Target, a stress-response A/B barrel domain-containing protein: MLKHIVMFKLKEDYQGKDKSSLAKEIKEALEKLPSLIPQIKHYEVGINQLDDPRAYDIVLVSAFENKDELEIYRNHSAHKKTLEFILERALDAKVVDYFI

Starting binder, a nanobody (VHH): QVQLVESGGGLVQAGGSLRLSCAVSGRISEIAAMGWFRQAPGKEREFVATIILEYDITLYADSVKGRFTISRDTAKNMVFLQMNSLKIEDTALYYCAVLGRRGYIAFEPAETYSYWGQGTQVTVSS

This is the structural model for those sequences.
Amino acid sequence: MLKHIVMFKLKEDYQGKDKSSLAKEIKEALEKLPSLIPQIKHYEVGINQLDDPRAYDIVLVSAFENKDELEIYRNHSAHKKTLEFILERALDAKVVDYFI
Amino acid sequence: QVQLVESGGGLVQAGGSLRLSCAVSGRISEIAAMGWFRQAPGKEREFVATIILEYDITLYADSVKGRFTISRDTAKNMVFLQMNSLKIEDTALYYCAVLGRRGYIAFEPAETYSYWGQGTQVTVSS
Repeated sequence: MLKHIVMFKLKEDYQGKDKSSLAKEIKEALEKLPSLIPQIKHYEVGINQLDDPRAYDIVLVSAFENKDELEIYRNHSAHKKTLEFILERALDAKVVDYFI
Repeated sequence: QVQLVESGGGLVQAGGSLRLSCAVSGRISEIAAMGWFRQAPGKEREFVATIILEYDITLYADSVKGRFTISRDTAKNMVFLQMNSLKIEDTALYYCAVLGRRGYIAFEPAETYSYWGQGTQVTVSS
């Protein structure tokens, strides 16, 4: 199994919506992907709830069978549309990939 | 080496349009993103727009969204910025920028980009 973990730091404001609203929108968009992309074996989206100046705002915790299935996910049209949505609202992203 | 050359700047009345071009020359094995930044006198350089080549995703600063359109010509290594409904606040030196490597990184900070042009002046008059 390949774990794919992504953290996003969001803008404080985007088109009149605050960070909390942006995080909820991103979570909803991400949570549609498991029904569209069979390669996803695990998919959890968490919104940061503790006040820490070091904290990012939202995390994706996902799993795939192997690297090839992760690449199918990355190139899927539904993923690309969701990524565009996220990048309009995000300041930064960090990724960790590891095998279990 | 990589060189970036901007063109298409000039003087235009408010409400008008301009099209900026940027030609990328030299040997570069990967271009991950191509973007536009601007700097008004006495201000910091600010993000305008970028195109992320792997996914063909475009990003825009809020101040230009709906008015400006970024596009590219992959065969000629060119990026364009169509600027419509220009405002006096759009007056700045406009820079083309290129990210020459891939990865999950932020695309709005100027520090992300590896190569820069000399800039082309856009002046919007009332």

The site centred on a helical surface of the target, where hydrophobic L83 and L87 lay among charged K80, E84 and E88. It extended to strand residues L91 and D92 and loop residues K11 and Y14. Residues are numbered sequentially along each chain, not by an antibody scheme.

In the starting binder's CDR2, Y55 packed against target K80 and L83, I57 against L83 and E84, and L59 against L87 and E88. Framework K65 formed a hydrogen bond with target Y14 and a salt bridge with E88, while E108 in CDR3 formed a salt bridge with target K11. All structures and outcomes were computed rather than measured, with binding changes taken from a prediction model's rating of each interface.

## Variant 1: I105W and A106R

The CDR3 substitutions I105W and A106R together ranked better than the starting sequence. I105 had made no stable contact, whereas tryptophan reached target F8, L83, L87 and A93. A106 had only grazed target L91 and D92, and arginine packed against D92. A large ring covering hydrophobic residues and a positive charge near an aspartate were both plausible contributors. The pair was carried forward as the parent sequence.

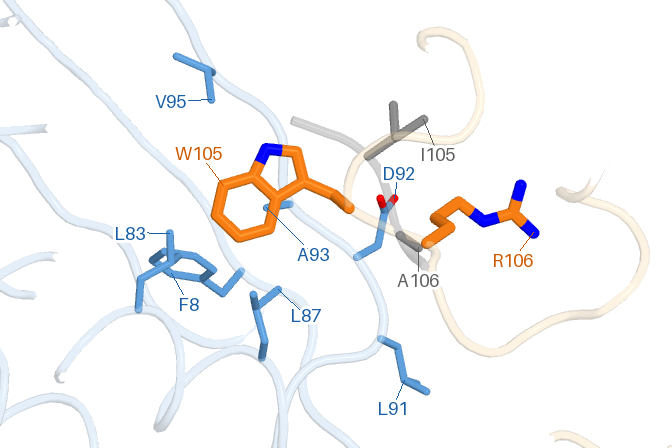
I105W and A106R near target F8, L83, L87, D92 and A93, with old side chains gray, new ones orange and target residues blue. Throughout, dashed lines are the polar contacts of just the one model drawn; the text follows the consensus of the predictions, so the two can differ.

## Variant 2: I57Y and L59Q

Combining I57Y and L59Q in CDR2 ranked far worse than the parent sequence. The original aliphatic side chains had together covered target L83, E84, L87 and E88. The variant could not be placed reliably on the target, so crowding by tyrosine or poorer hydrophobic packing by glutamine remained conjecture.

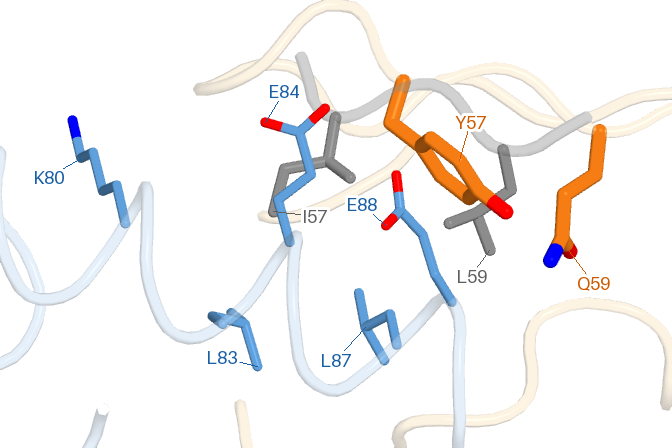
I57Y and L59Q beside target L83, E84, L87 and E88.

## Variant 3: I52T and W105L

I52T in CDR2 with W105L in CDR3 was expected to reduce affinity sharply. I52 had only brushed target L87, while W105 had spanned the hydrophobic patch around it. No dependable binding geometry emerged. Leucine may have been too small to replace the indole, although the polar threonine could also have contributed.

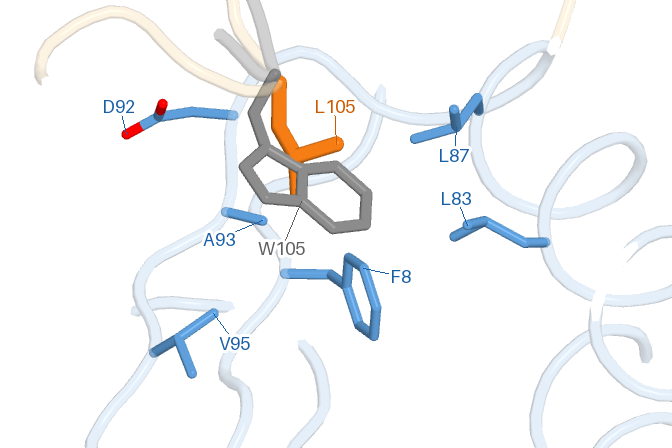
W105L with target F8, L83, L87 and A93.

## Variant 4: L59Y and R106Q

The variant carrying L59Y and R106Q was far inferior by the score. In the parent sequence, L59 rested on target L87 and E88, and R106 on D92. The substitutions added bulk at the helix and removed a charge at the strand, but the modelled complex was too uncertain to show which mattered.

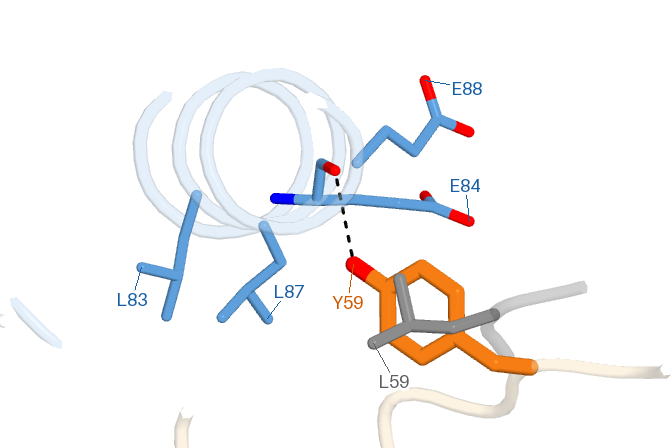
L59Y next to target E84, L87 and E88.

## Variant 5: Y55G

On its own, Y55G in CDR2 was expected to hurt binding severely. Glycine removed the ring that had lain against target K80 and L83, and the binder no longer had a well-defined placement. This suggested that the tyrosine's packing was important, though added loop flexibility could also have played a part.

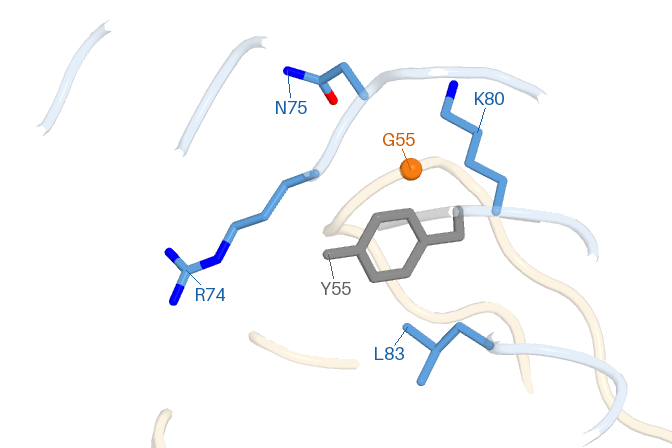
Y55G with target R74, K80 and L83.

## Variant 6: I57T and W105F

Introducing I57T and W105F gave a much worse ranking, and no trustworthy model of the complex. Threonine put a hydroxyl where I57 had met target L83, E84 and L87. Phenylalanine kept position 105 aromatic but offered the target's hydrophobic patch less surface. Either change might have accounted for the decline.

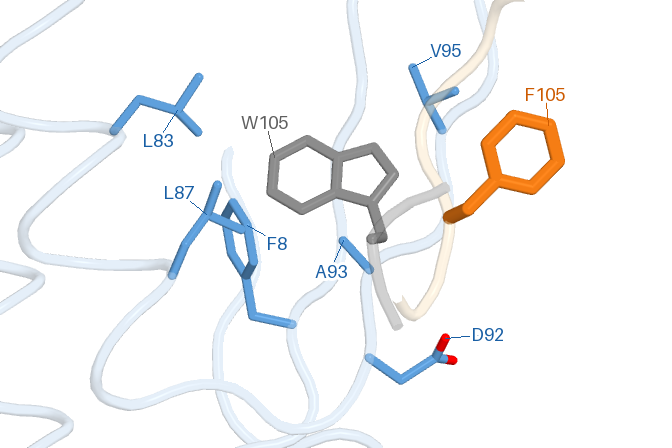
W105F near target F8, L83, L87 and A93.

## Variant 7: R106L

The single CDR3 substitution R106L ranked worse than the parent sequence. Leucine still packed against target D92 and added L91, but binder Y55 lost its contact with target K80, and binder F107 its contact with target L87. The extra local packing apparently did not offset these losses or the removal of a positive charge near the aspartate.

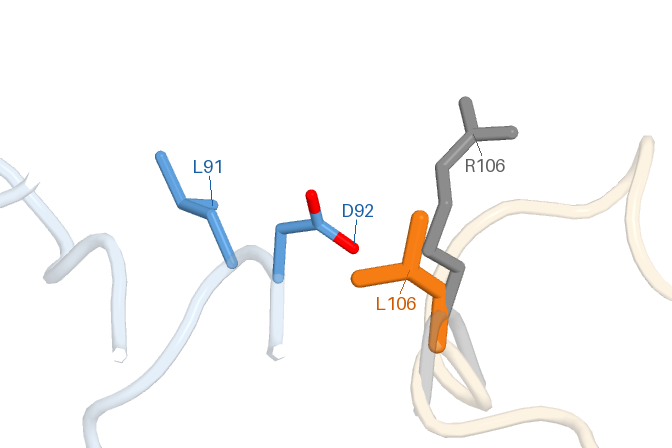
R106L beside target L91 and D92.

## Variant 8: L59F and R106S

A large loss of affinity was predicted for L59F with R106S, and the binder's position was left unresolved. Phenylalanine preserved hydrophobicity but may have fitted target L87 and E88 less well than leucine. Serine lacked the reach and charge that arginine had presented to target D92.

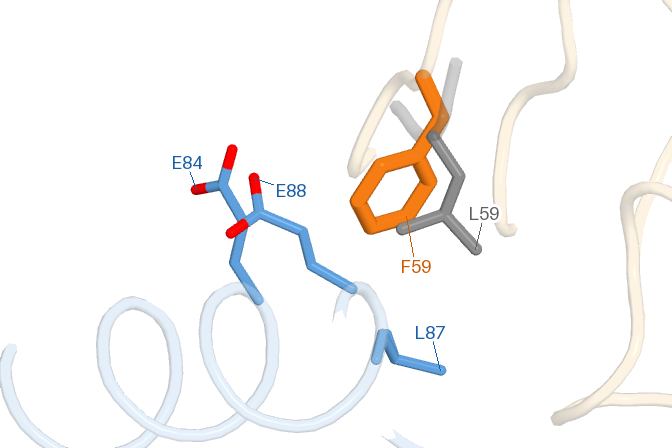
L59F with target E84, L87 and E88.

## Variant 9: Y55K and R106E

Y55K together with R106E ranked far below the parent sequence. The new contacts could not be assigned with confidence. In the parent geometry, lysine would have faced target K80 and glutamate would have faced target D92, so repulsion between like charges was a reasonable inference at both positions.

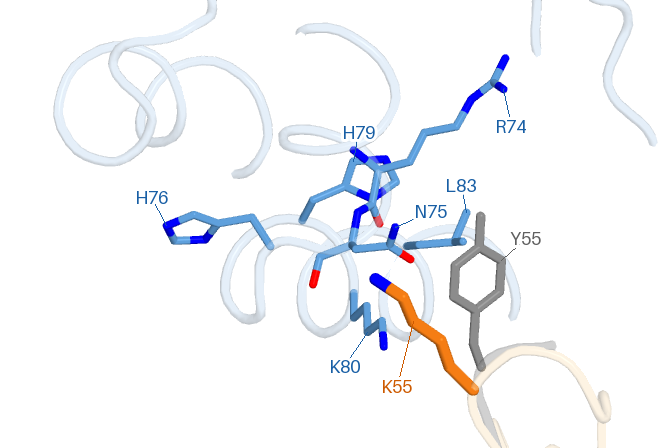
Y55K, laid onto the parent's pose, near target R74, K80 and L83.

## Variant 10: Y104S

Y104S in CDR3 was expected to enhance affinity. Neither tyrosine nor serine made a persistent contact with the target, and neighbouring W105 lost its packing against target F8. The contacts therefore did not explain the gain, which may have arisen within the loop itself. Y104S joined I105W and A106R in the parent sequence.

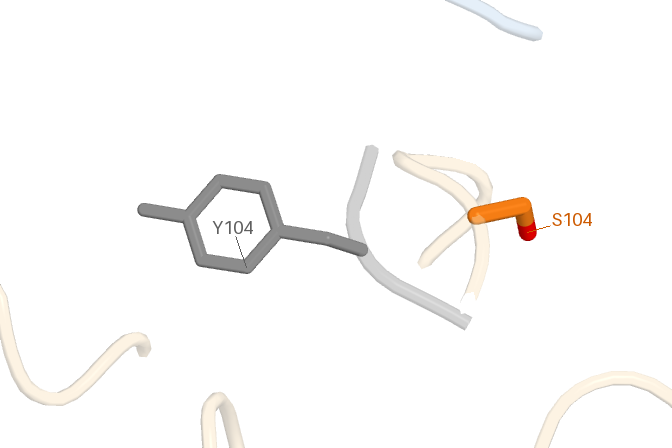
Y104S, with no target residue near enough to be drawn.

## Variant 11: Y55R and R106P

Pairing Y55R with R106P was markedly inferior by the score. R55 gave up the tyrosine's packing on target K80 and L83 for a hydrogen bond to the backbone of target R74, bringing two positive charges close together. P106 lost target D92 and only skimmed L91, while binder W105 lost target L83. Binder I57 gained contact with target K80, and binder T58 formed hydrogen bonds to target E84, but these additions seemingly could not make up for the repulsion and lost packing.

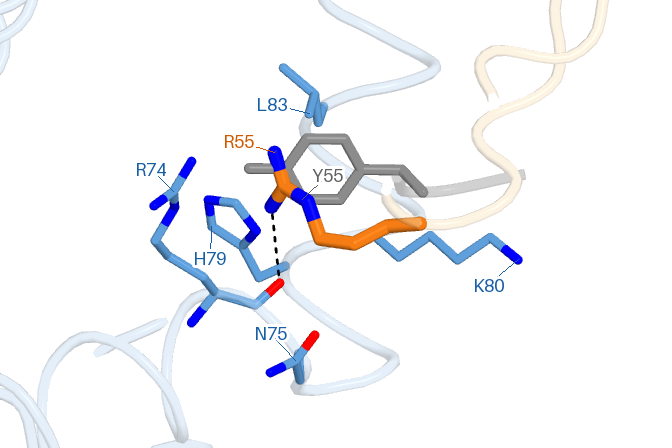
Y55R among target R74, H79, K80 and L83.

## Variant 12: L59A

The CDR2 truncation L59A ranked far worse, and the complex had no reliable arrangement. A methyl group probably could not span target L87 and E88 as leucine had. Because the substitution was made alone, it showed the position's importance more directly than the earlier pairs did.

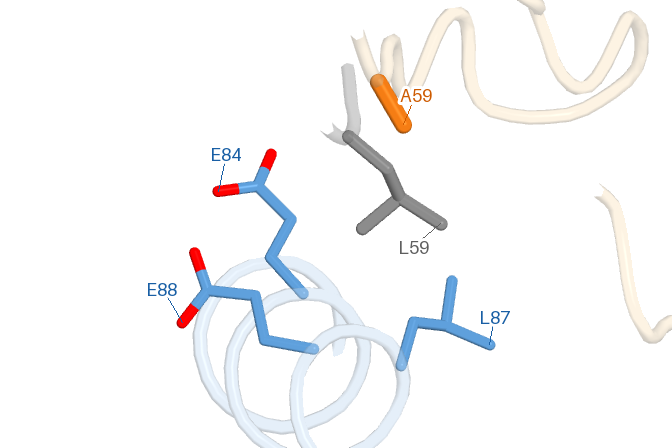
L59A opposite target E84, L87 and E88.

## Variant 13: I52V and F107L

I52V in CDR2 and F107L in CDR3 were jointly expected to hurt binding greatly. Valine lost the isoleucine's marginal contact with target L87, whereas L107 still packed there as phenylalanine had. Binder Y55 gained contact with target R74. Two smaller side chains may have loosened the fit around target L87, but the contact changes were modest for so large a drop.

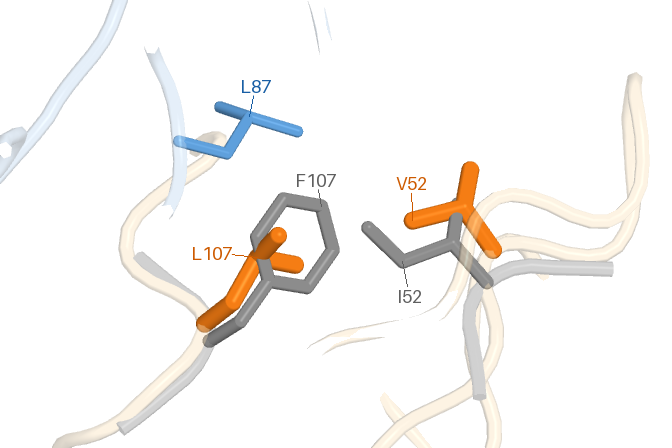
F107L and I52V around target L87.

## Variant 14: Y55T and R106N

With Y55T and R106N, the design ranked much worse. T55 barely reached target K80 and no longer covered L83, and N106 packed on target L91 instead of D92. Binder L59 also lost target E88. The shorter polar side chains appeared to thin the interface at both the helix and the strand.

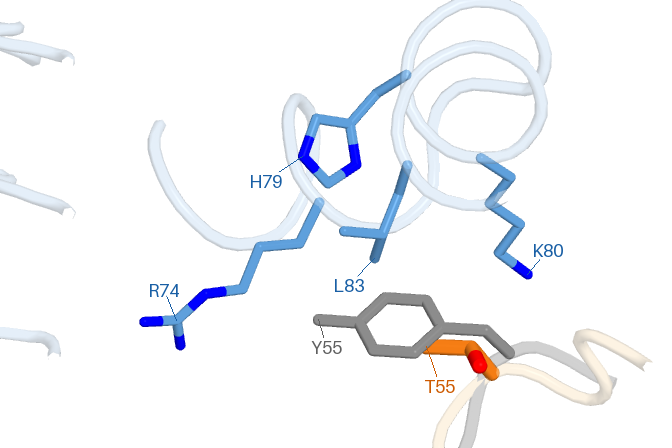
Y55T near target R74, H79, K80 and L83.

## Variant 15: R106N

R106N alone was expected to reduce affinity substantially. Packing against target D92 gave way to a glancing contact with L91, although binder I57 gained target L87. This substitution was thus sufficient for a large decline even with Y55 intact. As with leucine, the result was consistent with a preference for arginine's length and charge.

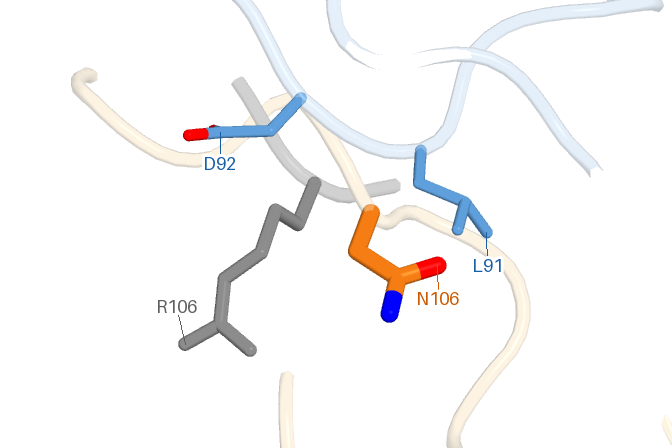
R106N next to target L91 and D92.

## Variant 16: I57L

The conservative CDR2 substitution I57L proved far inferior by the score. Both isomers packed against target L83 and E84, so the contacts offered no explanation. Isoleucine's branching close to the backbone may have supported the local conformation or given a closer fit.

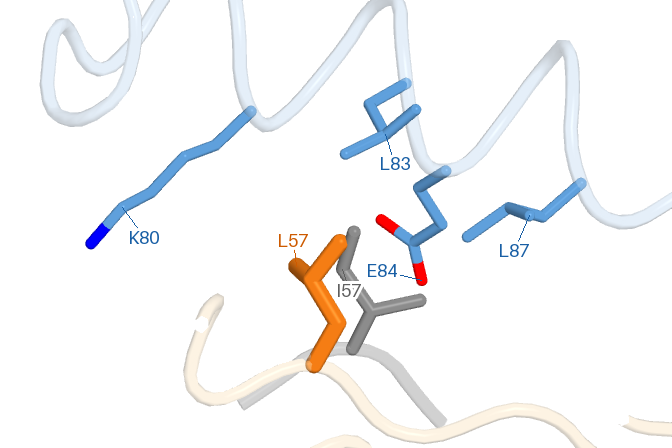
I57L against target K80, L83, E84 and L87.

## Variant 17: I28T and E108Y

I28T in CDR1 with E108Y in CDR3 ranked better than the parent sequence. Y108 replaced the salt bridge to target K11 with packing against that lysine, and added a hydrogen bond to the backbone of target L87. Tyrosine can do both because it combines a flat ring with a hydroxyl. Position 28 had no lasting target contact before or after, making E108Y the likelier cause, although it was not tested alone. Both substitutions entered the parent sequence.

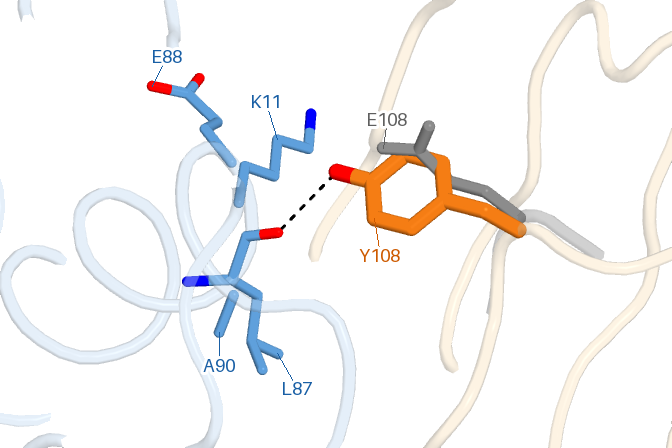
E108Y with target K11, L87, E88 and A90.

## Variant 18: Y55F and L59P

The CDR2 pair Y55F and L59P was expected to weaken binding greatly, and yielded no credible placement. Phenylalanine retained the ring that had packed on target R74, K80 and L83, but lacked the hydroxyl. Proline removed the leucine lying over target L87 and E88 and may have distorted the backbone. It was the more drastic change chemically, but the two effects were not separated.

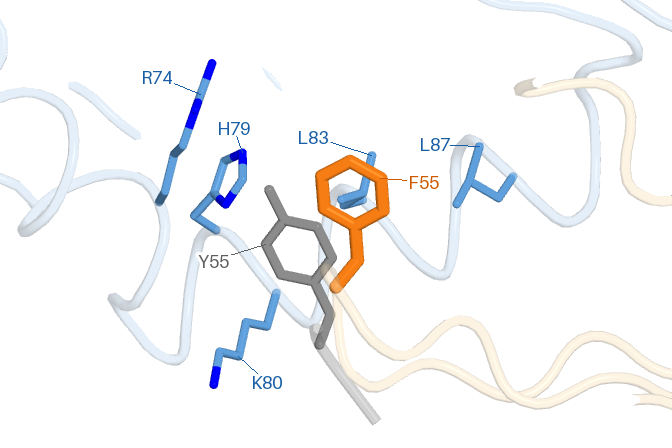
Y55F, laid onto the parent's pose, beside target R74, K80 and L83.

## Final design and interface preferences

Variant 17 was the best design overall. It carried I28T, Y104S, I105W, A106R and E108Y, ranked far better than the start, and had a confidently predicted interface.

Final sequence: QVQLVESGGGLVQAGGSLRLSCAVSGRTSEIAAMGWFRQAPGKEREFVATIILEYDITLYADSVKGRFTISRDTAKNMVFLQMNSLKIEDTALYYCAVLGRRGSWRFYPAETYSYWGQGTQVTVSS

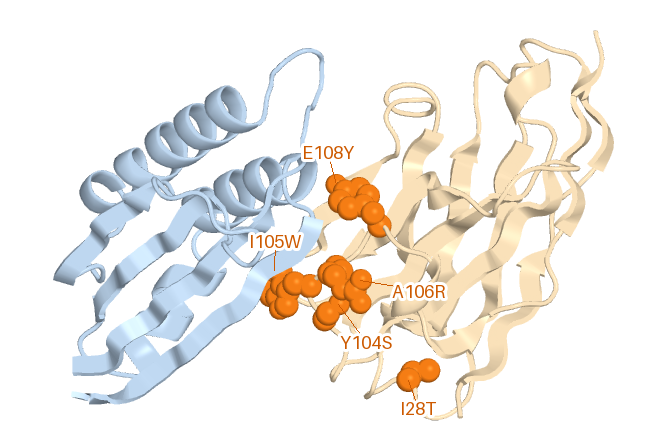
The final complex, with the target pale blue, the binder pale orange and side chains that differ from the start as orange spheres.

The predictions favored a binder that covered target L83 and L87 from both CDR2 and CDR3. In CDR2 this meant a large aromatic residue at 55, β-branched isoleucine at 57 and leucine at 59, each supported by a single substitution. In CDR3, the favored set was tryptophan at 105 over target L83, L87 and A93, phenylalanine at 107 on target L87, and tyrosine at 108 between target K11 and the L87 backbone, though these positions were changed only in pairs.

Around that core, the predictions favored a long, positive arginine at binder position 106 beside target D92, and serine over tyrosine at the non-contacting position 104. Binder K65 retained its salt bridge to target E88 but was never varied. The changes to avoid were shrinking or reshaping the CDR2 contact residues, replacing R106 and, more tentatively, placing like charges near target R74, K80 or D92.